Interviewer: The target is an HPt domain-containing protein from Chloroflexota: MQWAVKPWMQRQKMDRRDGITEQEQATSVLNPAALENLREIAGGDTVFLVELIDAFLDDAPRILAGMRQALEDGDAALLRQSAHSLKSNSAEFGAMALSKLCQEMEMIARAGVLAGALEKLTRIEAEYAKAQAALETAKRQL

The starting minibinder is: MSRRERILRILDGILRIIQRFLFGFFAIMYFLGRELRRLEREGRERNAEKIEAIEEILEEVDELSDEYIELYFEVEELREEVAQ

A model of the two together, with the target as the first chain:
Amino acid sequence: MQWAVKPWMQRQKMDRRDGITEQEQATSVLNPAALENLREIAGGDTVFLVELIDAFLDDAPRILAGMRQALEDGDAALLRQSAHSLKSNSAEFGAMALSKLCQEMEMIARAGVLAGALEKLTRIEAEYAKAQAALETAKRQL
Amino acid sequence: MSRRERILRILDGILRIIQRFLFGFFAIMYFLGRELRRLEREGRERNAEKIEAIEEILEEVDELSDEYIELYFEVEELREEVAQ
């Protein structure tokens, strides 16, 4: 890969990502086209789409419990691993605000300094609840 | 349409494209994960080569997902800068 990253992108990205992006992502629970994209991938198979949604909803509570346990134990490696997993699953289902919070938790865990991690987990749990409700509603409409 | 509005529409299109790849990665991991579990139930030693191949693909897809998530957030930040 040989293209150059423009200097203004790198410096401004760091500053603005922390302040502005978080607020804008918090106002969006799911990508508006999330279910249509899933249907396209599943080939219009409603049973399969429900299976994919259920897989996400089954995994996420276990991952969240893992994050809470990691914080109680001071286990930064488990916290990092759990945050990474939910970051990925959330983004893949279009829950980008949840994904961003999990990415921030992953960075906290990577640094090994868990200050602020409990507050972040509370926000992650709240954002997951919104994503869960949206996906449960979407399932009923299938 | 102003140049600014045109740039914002292009960035919105790029974000939608990135999201489609992310959905594809979930589906790939789900399908391969099911096959991996089936092969494990059948017998890990019998299916060792197939299991290893699937695990390698899952690792690669996870890495791609990370890269596309980072790109999504970078493009989203650029979009916000243009919108200001």

All structures and changes in binding here are computed predictions, with no measurement to confirm them.

The first variant has S to F at position 65 and E to K at position 77. What happens?

Designer: Binder S65 hydrogen-bonds to target E92, while binder E77 has no lasting contact. Predicted affinity falls sharply. The new ring lies against target S88 and E92, and the binder shifts. Bulk replacing a small polar partner may be the cause, though the mutations aren't separated.

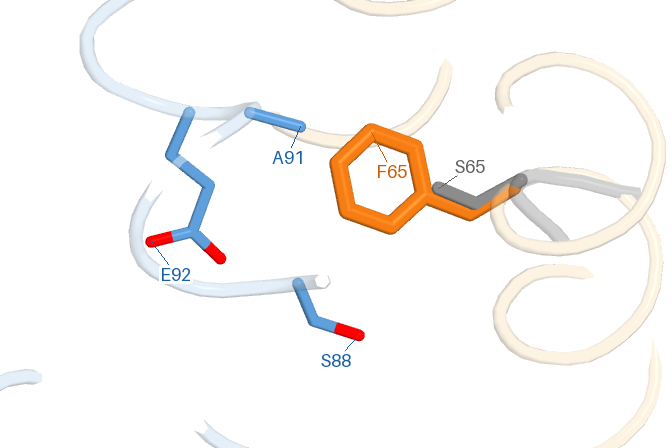
S to F at position 65 near target S88, A91 and E92, with the old side chain gray, the new orange and target residues blue. In every panel, a dashed line is a polar contact in that particular model; the description keeps to bonds found in a majority of the models.

Interviewer: And D to Q at position 62 with I to S at position 69?

Designer: Binder D62 hydrogen-bonds to target H84, and I69 rests on target K87 and A91. This comes out behind in the prediction. The binder moves, glutamine reaches target V5, K6 and S88, and serine only grazes A91. Lost packing and a broken salt bridge from binder D66 to target K87 probably contribute.

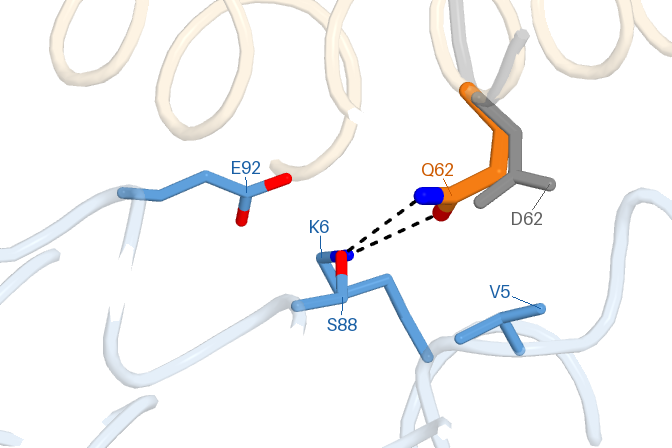
D to Q at position 62, with target V5, K6 and S88.

Interviewer: What about Q to K at position 19 and F to H at position 73?

Designer: Binder Q19 hydrogen-bonds to target A91's backbone, and F73 covers target M96, S99, K100 and Q103. The pair is expected to reduce affinity. In a shifted pose, lysine meets target M96 and histidine keeps only K100. Either loss could matter.

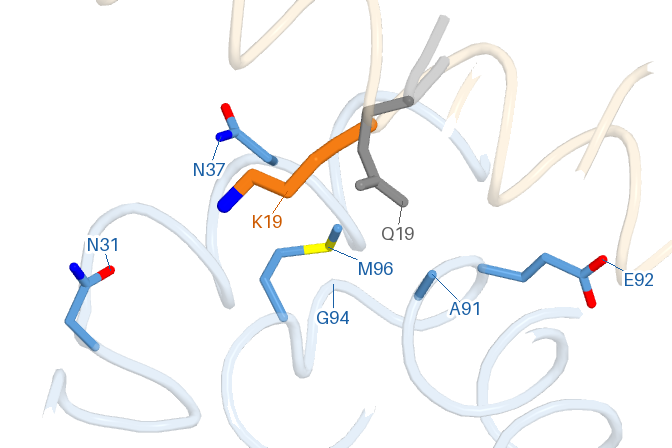
Q to K at position 19, with target A91 and M96.

Interviewer: F to M at position 26, plus F to I at position 73?

Designer: Binder F26 sits against target L52, E92 and F93, and F73 on the M96 patch. Predicted affinity falls. Methionine keeps those partners, but isoleucine retains only target K100 and the binder shifts. Position 73 may need a broad ring.

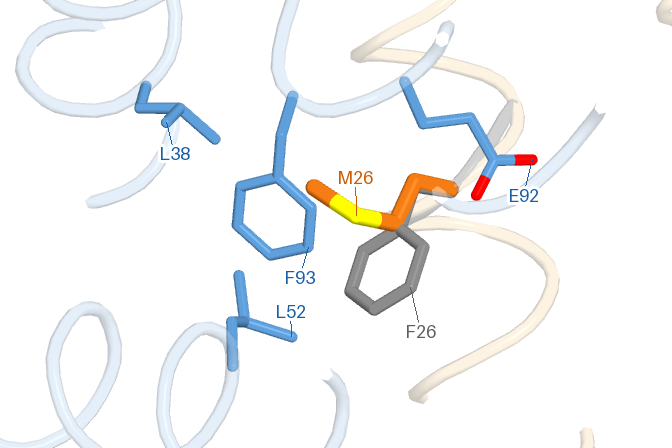
F to M at position 26, with target L52, E92 and F93.

Interviewer: E to L at position 59 and Y to L at position 72?

Designer: Binder E59 has no stable partner, and Y72 touches target M96. This comes out ahead in the prediction and becomes the parent. L72 still meets that methionine, a reasonable nonpolar match. Contacts elsewhere are both gained and lost, leaving no clear explanation.

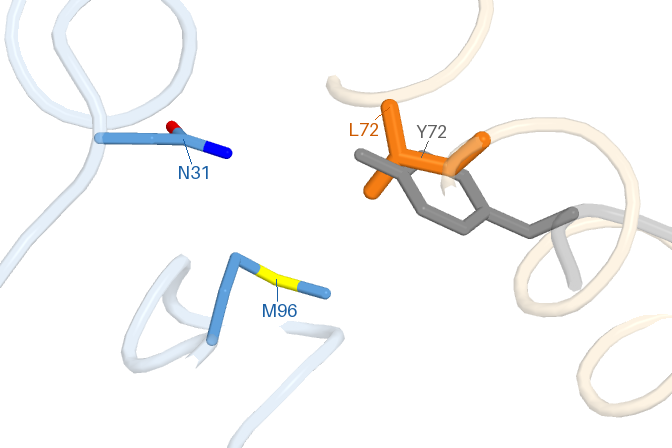
Y to L at position 72, with target N31 and M96.

Interviewer: How about M to K at position 29 with F to L at position 31?

Designer: Binder M29 just brushes target E92, and F31 leans on target F48. Predicted affinity rises, so both mutations carry forward. K29 forms a salt bridge with target E92, while L31 keeps the F48 contact, joined by binder Y30. The charge pair is a plausible reason, though not isolated.

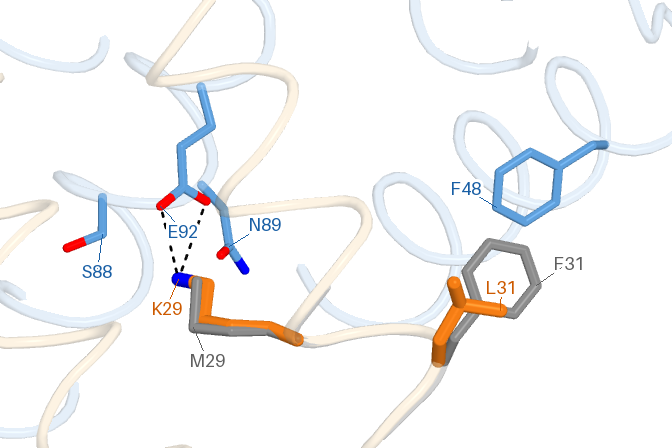
M to K at position 29 and F to L at position 31, with target E92 and F48.

Interviewer: D to N at position 62 and E to W at position 77?

Designer: Binder D62 bonds to target H84, and E77 skims target W8. The pair is predicted to be tolerated, without gain, so the parent stays. Asparagine lets go of the histidine, which binder D66 picks up, and tryptophan lies on target W8 and R11. Gains may offset losses.

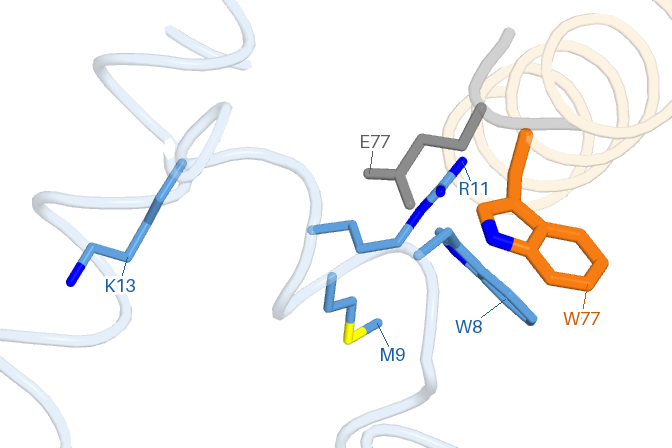
E to W at position 77, with target W8 and R11.

Interviewer: Q to Y at position 19 with E to T at position 80?

Designer: Binder Q19 bonds to target A91's backbone, while E80 holds nothing steadily. Predicted affinity is about level, and the parent remains. Tyrosine spreads over target N31, A33, A34, G94 and M96, perhaps making up for the hydrogen bond.

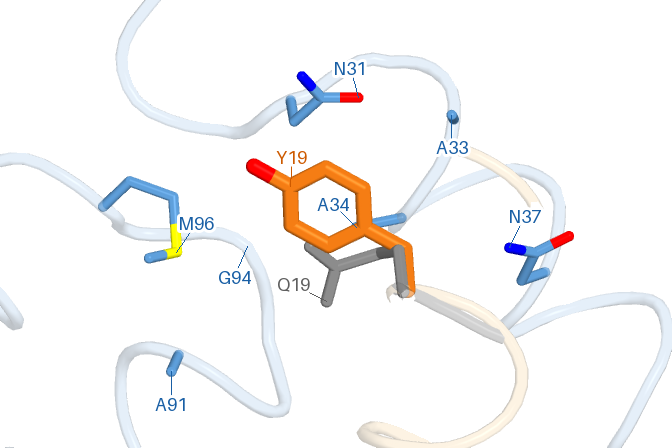
Q to Y at position 19, with target N31, A33, A34, G94 and M96.

Interviewer: What of F to V at position 26 and E to V at position 67?

Designer: In this parent, F26 touches target L52, A55, F56, N89, E92 and F93, and E67 has no steady partner. The variant is expected to be a much weaker binder. V26 reaches only target L52, E92 and F93. Valine suits helices poorly, so adding one to each helix may contribute.

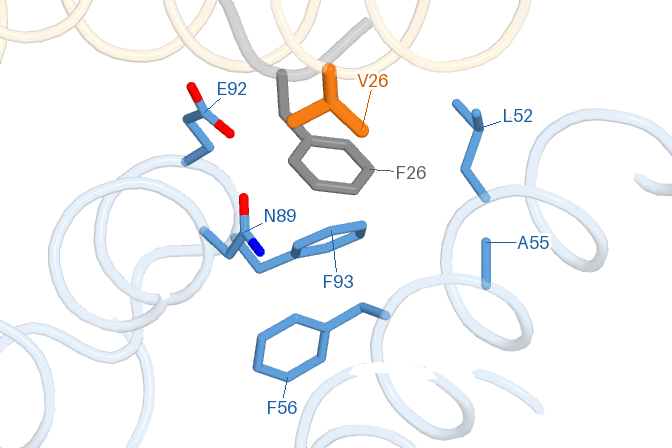
F to V at position 26, with target L52, F56 and F93.

Interviewer: R to K at position 20 and K to L at position 29?

Designer: Binder R20 pairs with target E40, hydrogen-bonds to N37 and touches I41, while K29 pairs with target E92. This is predicted to be damaging. K20 keeps its salt bridge but not the hydrogen bond, and leucine cannot pair with E92. That fits a useful charge at position 29, though either mutation could be responsible.

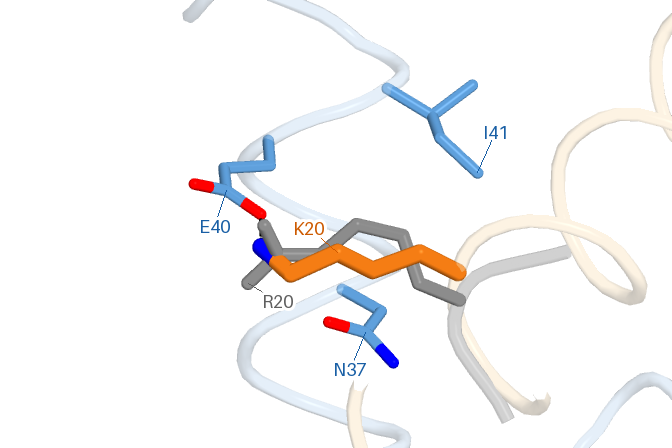
R to K at position 20, with target N37, E40 and I41.

Interviewer: F to G at position 26 with E to A at position 74?

Designer: Binder F26 occupies the patch around target L52 and F93, and E74 grazes target W3 and A4. Predicted affinity hardly moves, and the parent is kept. Glycine leaves only a faint touch on target E92. The contacts don't explain why losing the ring costs so little.

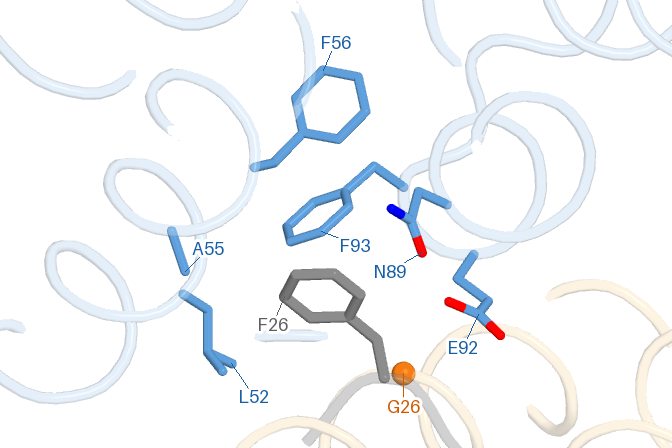
F to G at position 26, with target L52, E92 and F93.

Interviewer: E to A at position 80 and E to R at position 81?

Designer: Neither binder glutamate steadily engages the target. The prediction is about even, so neither mutation is retained. The replacements find no partners either, which probably explains it.

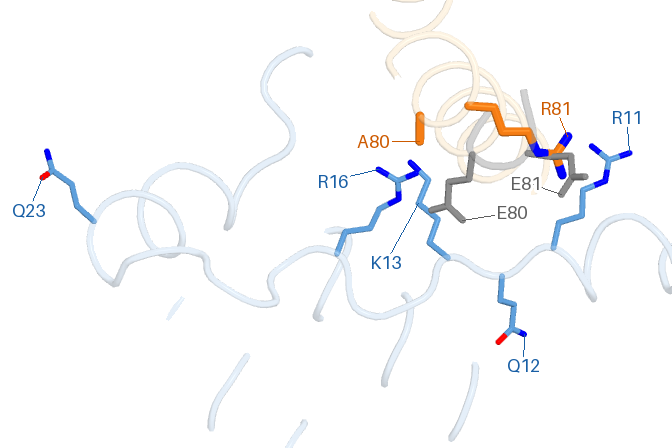
E to A at position 80 and E to R at position 81, with target R11, Q12 and K13.

Interviewer: A to I at position 27 and I to E at position 28?

Designer: Binder A27 touches target F48 and L52, and I28 has no lasting contact. The pair is expected to enhance affinity, giving a new parent. I27 meets the same residues, E28 stays free, and binder K29 adds a hydrogen bond to target N89. Isoleucine may fill the hydrophobic patch more fully, although E28 could also help.

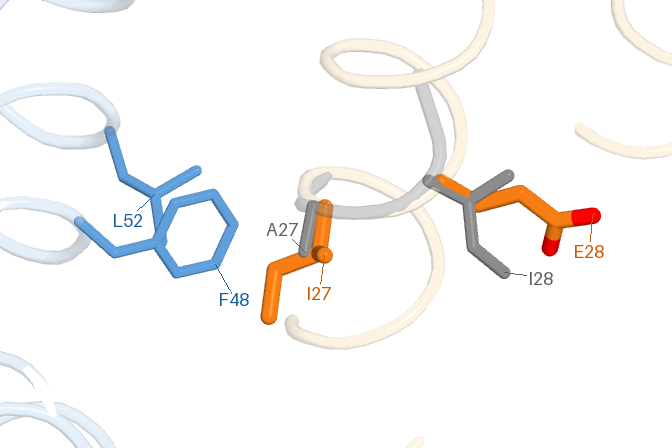
A to I at position 27 and I to E at position 28, with target F48 and L52.

Interviewer: E to R at position 52 with E to A at position 74?

Designer: Neither binder residue has a stable target contact here. Predicted affinity is essentially unchanged, and the parent stands. Both replacements stay unengaged, and a new salt bridge from binder R16 to target E36 brings no evident benefit.

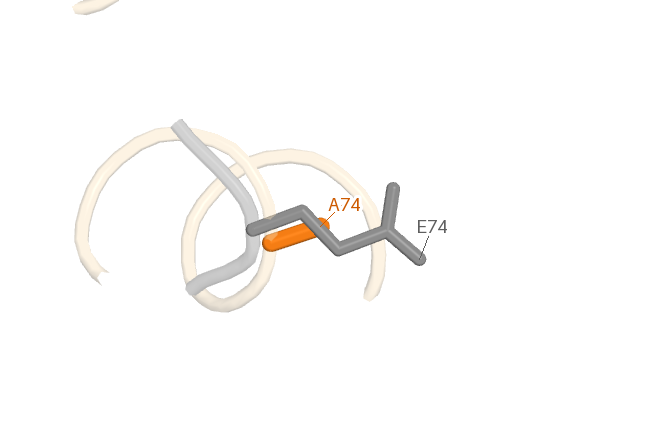
E to A at position 74, with no target residue near enough to draw.

Interviewer: F to G at position 26, now with E to A at position 80?

Designer: Binder F26 still lies among target L52, F56, N89, E92 and F93, and E80 is free. The variant comes out level in the prediction and isn't adopted. Glycine again gives up nearly all that contact, suggesting the ring is dispensable in these parents.

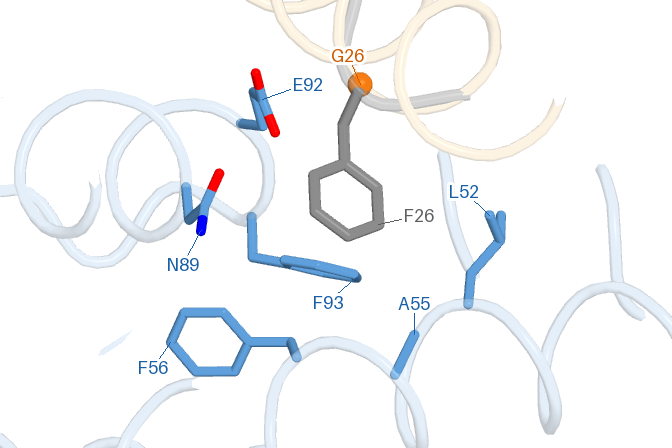
F to G at position 26, with target L52, F56 and F93.

Interviewer: F to R at position 23 and F to Q at position 73?

Designer: Binder F23 nestles among target N37, L38, I41 and F93, and F73 covers the target's M96 patch. Predicted affinity falls steeply. No reliable pose emerges, so new contacts can't be described. Putting polar groups on two largely nonpolar contacts is the likely cause, with each one's share unknown.

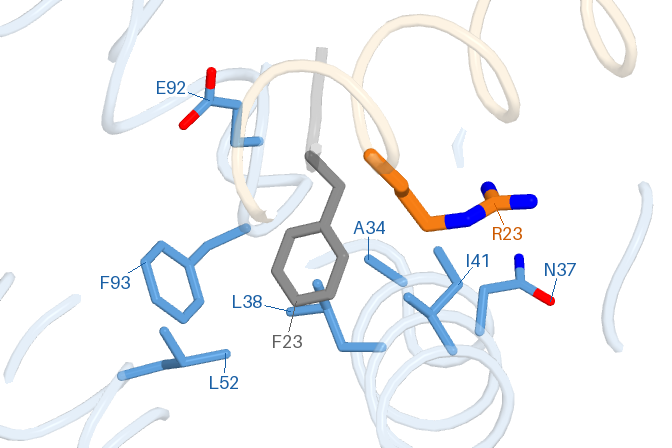
F to R at position 23, with target N37, L38, I41 and F93.

Interviewer: Which design is best overall?

Designer: The one carrying I27, E28, K29, L31, L59 and L72. It has a confidently modelled interface and is expected to be a far stronger binder than the start: MSRRERILRILDGILRIIQRFLFGFFIEKYLLGRELRRLEREGRERNAEKIEAIEEILLEVDELSDEYIELLFEVEELREEVAQ

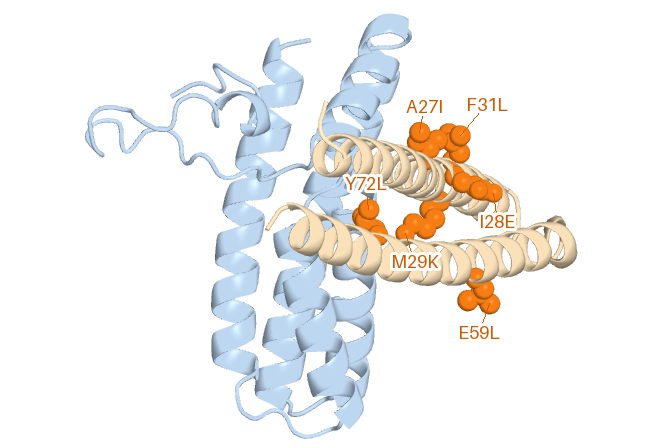
The final complex, target pale blue and binder pale orange, with side chains changed from the start as orange spheres.

Interviewer: What does this target want from a binder?

Designer: Mutations come in pairs here, so individual roles are inferred. On the first helix, the predictions favor nonpolar side chains: F23 against target L38, I41 and F93, and I27 and L31 around target F48. They also favor positive charges alongside, R20 for target E40 and K29 for target E92. On the second helix, they favor small, polar S65 beside target E92, nonpolar I69 over target A91, and L72 and aromatic F73 at target M96.

Binder position 19 accepts glutamine or tyrosine, and position 26 phenylalanine or glycine. The predictions argue against bulk at 65, serine at 69, valines at 26 and 67 together, and replacing F23 or F73 with polar residues.